The binder covers a largely helical face of Neuritin-A from Xenopus laevis, where aliphatic and aromatic side chains lie among polar residues and bordering loops. It is a helical minibinder of 66 residues.

Target sequence: TGKCDAVFKGLSDCMLTLGDKVANYPQDLEEKKNLDTICSYWDDFHVCTVTALADCQEGAADIWEKLKRQSKNLNIQGSLFELCPGS

Starting binder: QTVEELADRTEKKAKRMIKNGEHVYIAKIMLMIIKIAIKQAKKAKKKGGKTMLILLSHINFLALII

The two are predicted to dock like this:
């Protein structure tokens, strides 16, 4: 059936991958290049979550939309959804 | 909210999940992510890395809503 029990593990693995990229972030990268690099990491994370949710018809859009909505509500300085022009 | 504030909330949630035996694998990953985010936030603040702080806030928030 279309059960979503594995989604939490898949999303957690995506978070580990993103965290590893952040932990290995180049220490001498200039701020003007930071946006390009960060957006690349963010886009890879988005793709990873889509893959992790592929078998869960109810979950795929909910997590990404929840994140998008809540980032607006928290008024975090800047939003990667706005700063990183994606397709 | 700051990276540190989000990390504190996420840490409390992750510890509660472990104590209750709920999604322990995820909760341990959440704790690892928080440590990375705090370390990188300190570095970013020293260099004035605004974009990195934005990413770190999103990472902590992701851990919180999962």
């Amino acid at each position: 059936t279309g059960k979503c029990d594995a989604v939490f593990k898949g999303l957690s693995d995506c978070m580990l991958t993103l965290g590893d990229k952040v932990a290995n972030y180049p220490q001498d990268l200039e701020e003007k290049k930071n946006l390009d690099t960060i957006c690349s990491y963010w886009d890879d994370f988005h793709v990873c979550t889509v893959t992790a949710l592929a078998d869960c018809q109810e979950g795929a859009a909910d997590i990404w939309e929840k994140l998008k909505r809540q980032s607006k509500n928290l008024n975090i300085q800047g939003s990667l959804f706005e700063l990183c022009p994606g397709s | 909210q700051t990276v540190e504030e989000l990390a504190d909330r996420t840490e409390k949630k992750a510890k509660r999940m472990i104590k209750n035996g709920e999604h322990v694998y995820i909760a341990k990953i959440m704790l690892m992510i928080i440590k990375i985010a705090i370390k990188q936030a300190k570095k970013a603040k020293k260099k004035g890395g605004k974009t990195m702080l934005i990413l770190l806030s999103h990472i902590n928030f992701l851990a919180l809503i999962i």

Every structure and binding outcome here comes from a computational model, and none from an experiment. Each round mutates the binder and compares it with the parent sequence, the best design up to that point.

## Round 1: L62F

Binder Leu62 rests against target Trp42, Phe45 and Leu67. In what direction, if any, would L62F move predicted binding?

Prediction: Upward, and L62F enters the parent sequence. Phe62 meets target Leu11, Phe45, Thr49 and Ile63, so the larger ring probably fills this mostly hydrophobic pocket more completely.

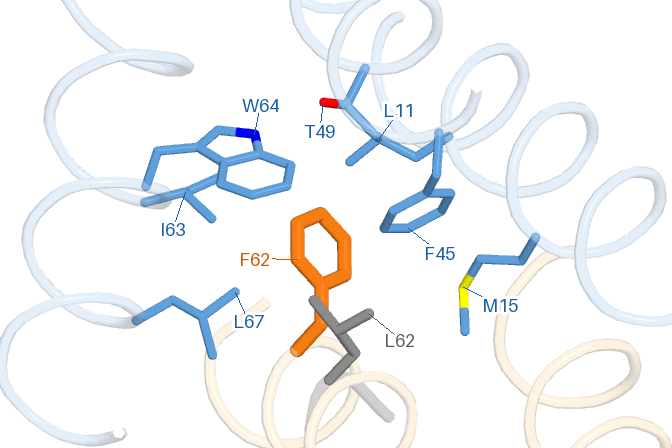
L62F near target Leu11, Phe45, Thr49 and Ile63, with the old side chain gray, the new one orange and target residues blue. Only one of the repeated predictions is pictured each time, with dashes for its possible hydrogen bonds; only those that persist from model to model count as bonds in the text.

## Round 2: M30Y and S57I

Binder Met30 grazes target Met15, while Ser57 lies against target Ile76. Do M30Y and S57I make this a better binder in the model?

Prediction: No, a worse one, and both are dropped. Tyr30 presses on Met15 and Ile57 keeps Ile76, but binder Ile36, Lys47 and Thr51 lose contacts. Neither mutation can be singled out from this pair.

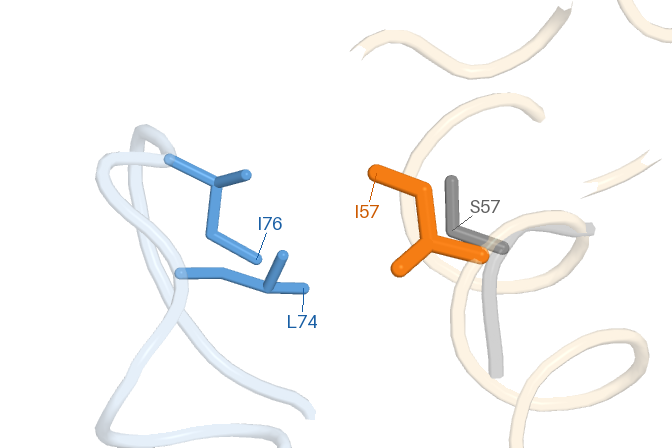
S57I beside target Leu74 and Ile76.

## Round 3: I29E and S57W

Binder Ile29 touches target Ser12 and Leu16, and Ser57 touches target Ile76. Do I29E and S57W improve predicted binding?

Prediction: No, they are roughly neutral, so the parent sequence stands. Glu29 keeps Leu16 and hydrogen-bonds to Ser12, a gain perhaps offset by repulsion from target Asp13. Trp57 reaches target Ser71 and Leu74.

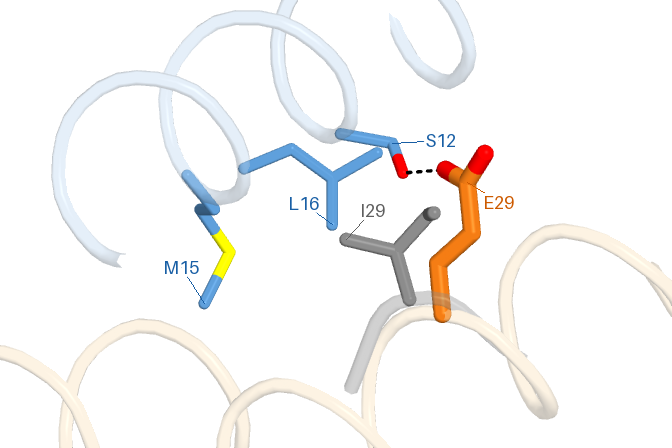
I29E with target Ser12, Met15 and Leu16.

## Round 4: S57I and I65L

Binder Ser57 meets target Ile76, and Ile65 sits against target Ile63, Lys66 and Leu67. Which way, if any, would S57I and I65L move computed binding?

Prediction: It stays put, and neither is kept. Leu65 has the same partners, as suits a conservative swap, while Ile57 makes no lasting contact. This hints that M30Y is the costlier mutation in round 2.

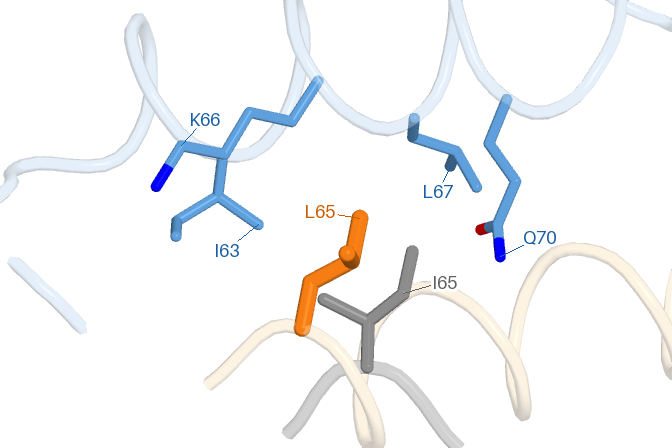
I65L among target Ile63, Lys66 and Leu67.

## Round 5: H23N and F61Q

His23, in a binder loop, touches target Phe8, and Phe61 lies on target Leu67 and Gln70. Are H23N and F61Q expected to make a better binder?

Prediction: No, it is no different, and the parent sequence remains. Both positions retain their partners, and Gln61 adds a hydrogen bond to Gln70 that may compensate for the missing ring.

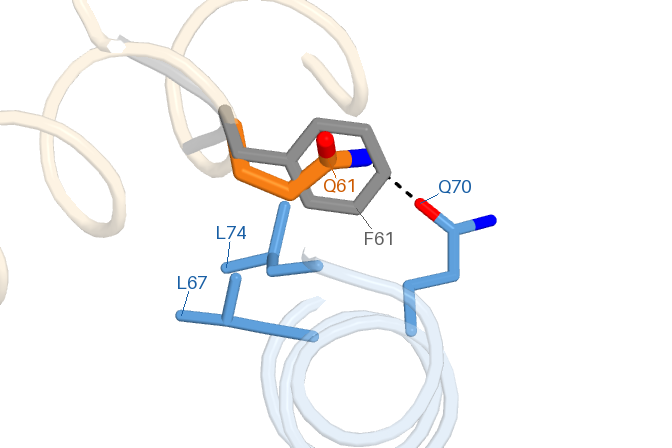
F61Q beside target Leu67, Gln70 and Leu74.

## Round 6: H23N

Binder His23 leans on target Phe8. Does H23N alone improve modelled binding?

Prediction: No, it is roughly neutral and is not adopted. Asn23 still reaches Phe8, so this contact apparently needs no histidine ring. By implication, F61Q is also close to neutral.

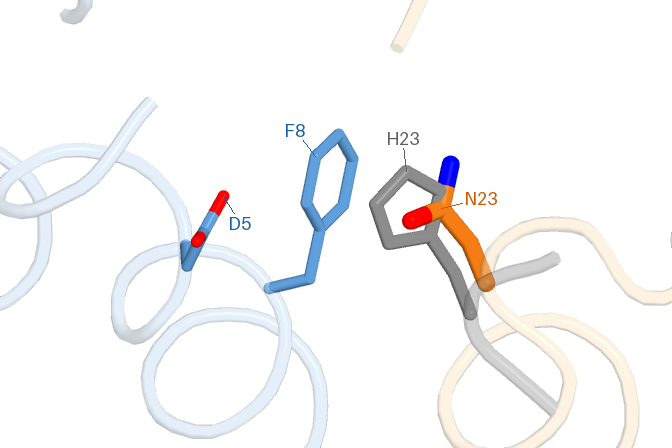
H23N near target Asp5 and Phe8.

## Round 7: F61H

Binder Phe61 contacts target Leu67 and Gln70. In what direction, if any, would F61H shift predicted binding?

Prediction: In neither direction, so Phe61 stays. His61 keeps both partners, adds target Leu74 and hydrogen-bonds to Gln70. This partly polar patch seems to accept polar and nonpolar side chains alike.

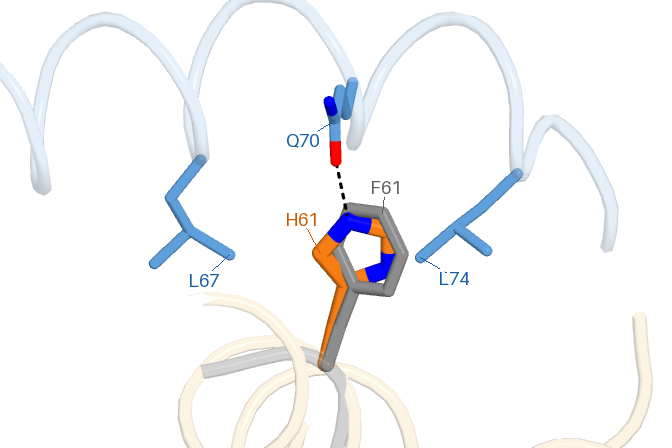
F61H with target Leu67, Gln70 and Leu74.

## Round 8: I29V, I65L and I66N

Binder Ile29 touches target Ser12 and Leu16; Ile65 touches target Ile63, Lys66 and Leu67; and the terminal Ile66 touches target Leu11 and Ile63. Do I29V, I65L and I66N make a better binder in the model?

Prediction: No, a far worse one, and the set is rejected. The binder cannot be placed reliably, leaving no contacts to interpret. I66N is a plausible suspect because it puts a polar amide on a hydrophobic patch, but it is not isolated.

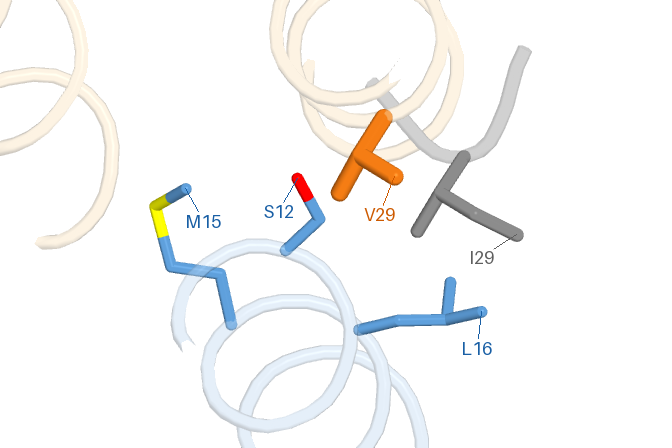
The I29V site with target Ser12, Met15 and Leu16.

## Round 9: A41G and L55F

Binder Ala41 has no regular target partner, whereas Leu55 nestles against target Ile38, Trp42 and Leu80. Do A41G and L55F improve computed binding?

Prediction: No, the pair is about neutral and is left behind. Gly41 remains out of contact. Phe55 adds target Leu18, Val22 and Tyr41, but binder Met52 loses target Val22 and Ile38, suggesting that packing is merely redistributed.

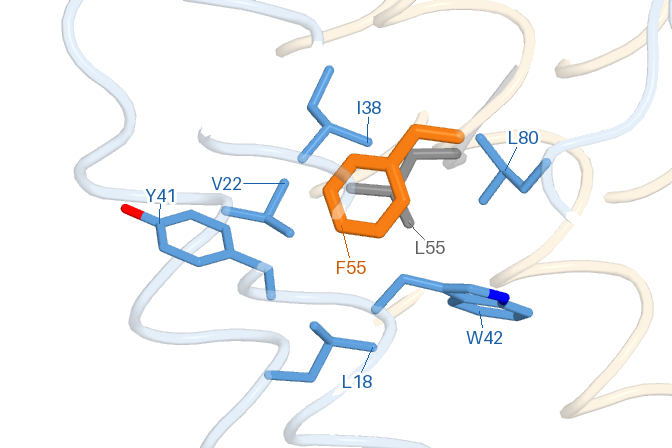
L55F among target Leu18, Val22, Ile38, Tyr41, Trp42 and Leu80.

## Round 10: H23L and Q40M

Binder His23 meets target Phe8, and Gln40 meets target Val22. Which way, if any, would H23L and Q40M move predicted binding?

Prediction: Downward, so the parent sequence holds. Both replacements keep their partners, while binder Ile36 loses target Gly19 and Ala23. The binder's second helix may sit less snugly, though which mutation is responsible is unclear.

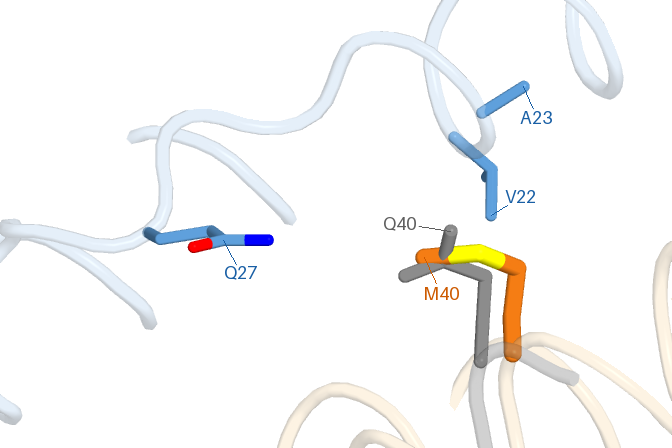
Q40M near target Val22, Ala23 and Gln27.

## Round 11: I29V, I33M and I65L

Binder Ile29 lies on target Ser12 and Leu16, Ile33 on target Met15, and Ile65 on target Ile63, Lys66 and Leu67. Are I29V, I33M and I65L expected to make a better binder?

Prediction: Yes, and all three carry forward. Val29 keeps its partners, Met33 spans target Met15 and Gly19, and Leu65 retains Lys66 and Leu67. Flexible methionine may use the room beside glycine, although the gain belongs to the trio. The result also deepens suspicion of I66N in round 8.

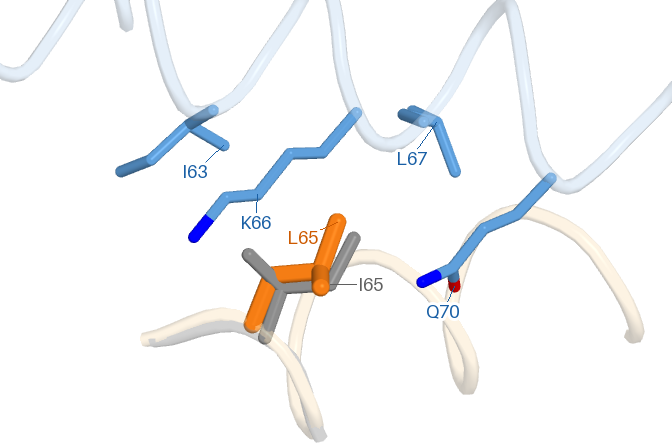
I65L beside target Ile63, Lys66 and Leu67.

## Round 12: T2M and F62Y

Binder Thr2 makes no consistent contact, while Phe62 sits among target Phe45, Thr49, Ile63, Trp64 and Leu67. Do T2M and F62Y improve modelled binding?

Prediction: No, they change little, and neither is retained. Met2 reaches target Gln77, and Tyr62 keeps the same neighbors. The pocket appears to tolerate a hydroxyl on the ring without rewarding it.

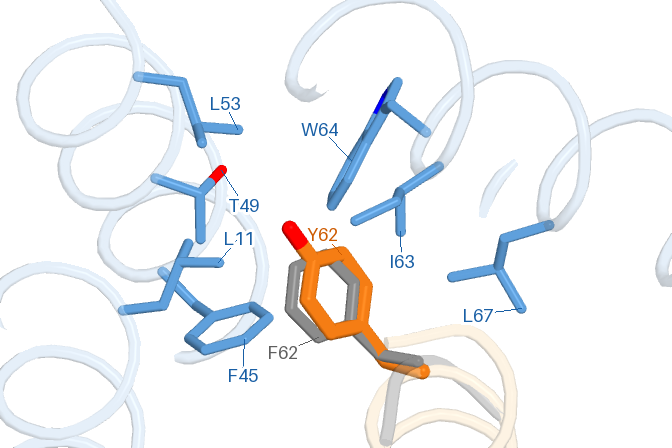
F62Y among target Phe45, Thr49, Ile63, Trp64 and Leu67.

## Round 13: F61W and F62L

Binder Phe61 now touches target Leu67 and Leu74, and Phe62 occupies the pocket around target Phe45. In what direction, if any, would F61W and F62L move predicted binding?

Prediction: Downward, and both phenylalanines stay. Trp61 adds target Gln70, but Leu62 falls short of target Thr49 and Trp64. Given round 1, losing the ring at 62 is the likely cause, though F61W may contribute.

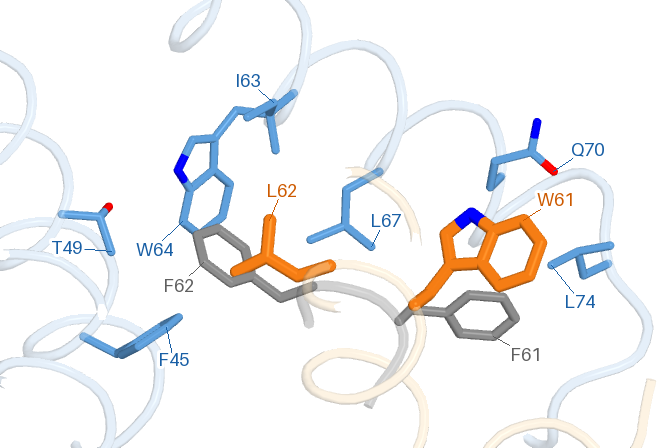
F61W and F62L with target Phe45, Thr49, Trp64, Leu67 and Gln70.

## Round 14: K50N and I54N

Binder Lys50 lies against target Gln77, and Ile54 against target Gly78 and Leu80. Do K50N and I54N make a better binder in the model?

Prediction: No, a worse one, so both are discarded. Asn50 touches target Ile76 and Gln77, while Asn54 touches Gln77 and Leu80 and hydrogen-bonds to the Gly78 backbone. That bond may not repay the loss of a hydrophobic side chain beside Leu80, but K50N could share the blame.

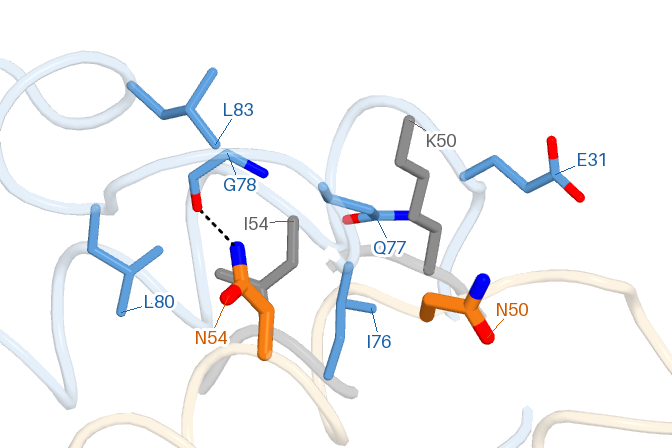
K50N and I54N near target Ile76, Gln77, Gly78 and Leu80.

## Round 15: I26F and I34V

Binder Ile26 contacts target Phe8, Leu11, Ser12 and Met15, while Ile34 has no stable target partner. Do I26F and I34V improve computed binding?

Prediction: Yes, and both join the parent sequence. Phe26 keeps the same partners, Val34 gains none, and binder Ile66 picks up target Leu11 and Ile63. The broader ring plausibly covers this patch better, though an indirect effect of I34V cannot be excluded.

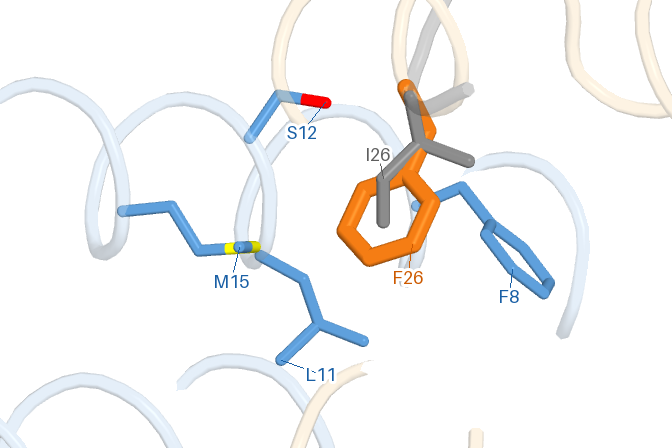
I26F with target Phe8, Leu11, Ser12 and Met15.

## Round 16: F26Y

Binder Phe26 covers target Phe8, Leu11, Ser12 and Met15. Which way, if any, would F26Y move predicted binding?

Prediction: It stays put, and Phe26 remains. Tyr26 gives up Met15, which binder Val29 now touches. Either ring seems to serve here.

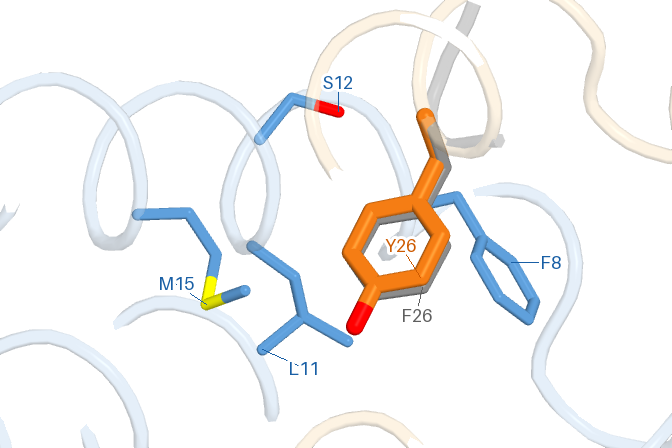
F26Y beside target Phe8, Leu11, Ser12 and Met15.

## Round 17: F61Q and I66N

Binder Phe61 rests on target Leu67 and Gln70, and Ile66 on target Phe8, Leu11 and Ile63. Are F61Q and I66N expected to make a better binder?

Prediction: No, a far worse one, and neither is kept. The model finds no trustworthy arrangement of the complex. F61Q is tolerated in round 5, and I66N is shared with round 8, so losing the hydrophobic side chain at 66 is the likeliest cause.

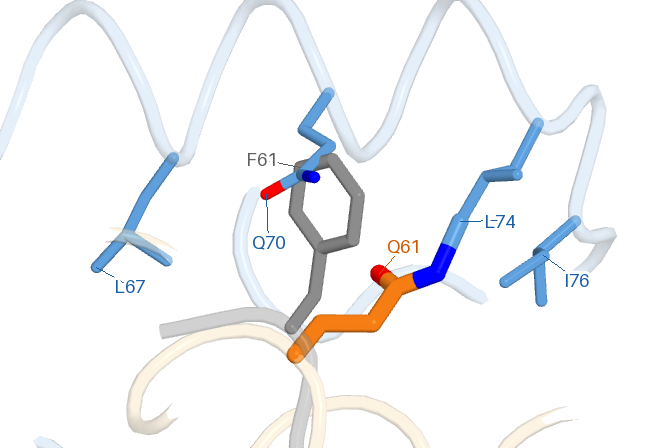
The F61Q site with target Leu67, Gln70, Leu74 and Ile76.

## Round 18: M32K and G49N

Binder Met32 touches target Leu16, while Gly49, in a binder loop, makes no persistent contact. Do M32K and G49N improve predicted binding?

Prediction: Yes, and both are kept. Lys32 still lies on Leu16, presumably through its hydrocarbon stem. Asn49 hydrogen-bonds to target Asn34, and binder Lys47 trades a hydrogen bond to the target Gln27 backbone for a salt bridge with target Asp28. These polar links may explain the gain, though neither mutation is tested alone.

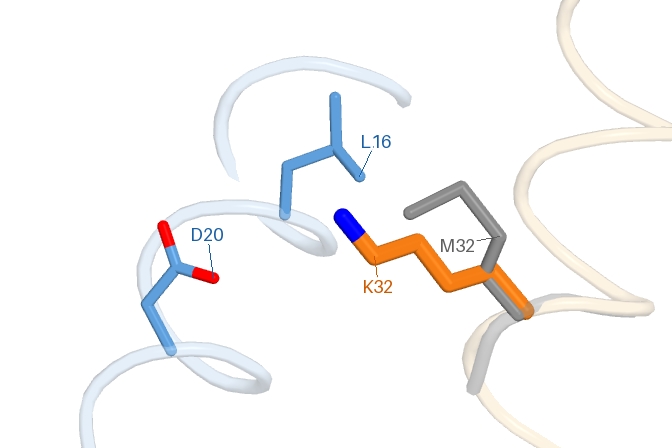
M32K near target Leu16 and Asp20.

## What the target wants

The best design, from round 18, is predicted to bind far better than the start. It carries I26F, I29V, M32K, I33M, I34V, G49N, L62F and I65L.

Final binder: QTVEELADRTEKKAKRMIKNGEHVYFAKVMLKMVKIAIKQAKKAKKKGNKTMLILLSHINFFALLI

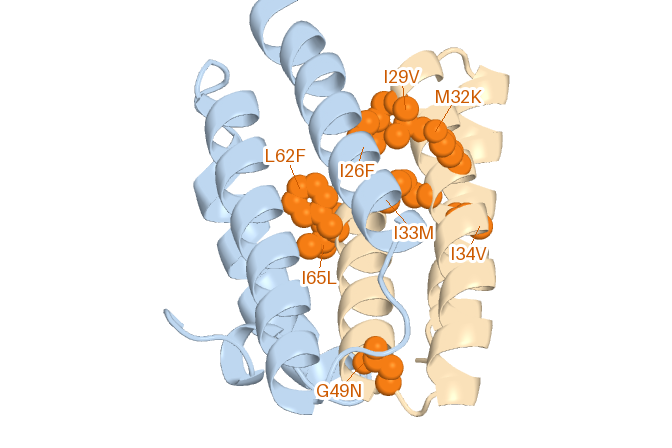
The final complex, with the target pale blue, the binder pale orange and side chains that differ from the start as orange spheres.

The predictions favor two binder helices presenting a largely hydrophobic face. On the third helix, they favor an aromatic ring at 62 in the pocket of target Phe45, Thr49, Ile63 and Trp64, the only gain traced to a single mutation. Binder Ile54 and Leu55 cover target Leu80, His58 hydrogen-bonds to its backbone, and just past the helix Ile66 appears to anchor the chain end on target Phe8, Leu11 and Ile63.

On the second helix, the favored combinations put phenylalanine or tyrosine at 26 against target Phe8 and Leu11, with binder Val29 and Met33 along target Ser12 to Gly19. At the edge, they pair binder Lys47 and Asn49 with target Asp28 and Asn34. Binder position 61 is permissive, accepting phenylalanine, histidine or glutamine.

The predictions argue most strongly against asparagine at 66, and also against returning to leucine at 62. The pairs K50N with I54N, H23L with Q40M, and M30Y with S57I are disfavored too, so neither an extra hydrogen bond nor extra hydrophobicity guarantees better predicted binding.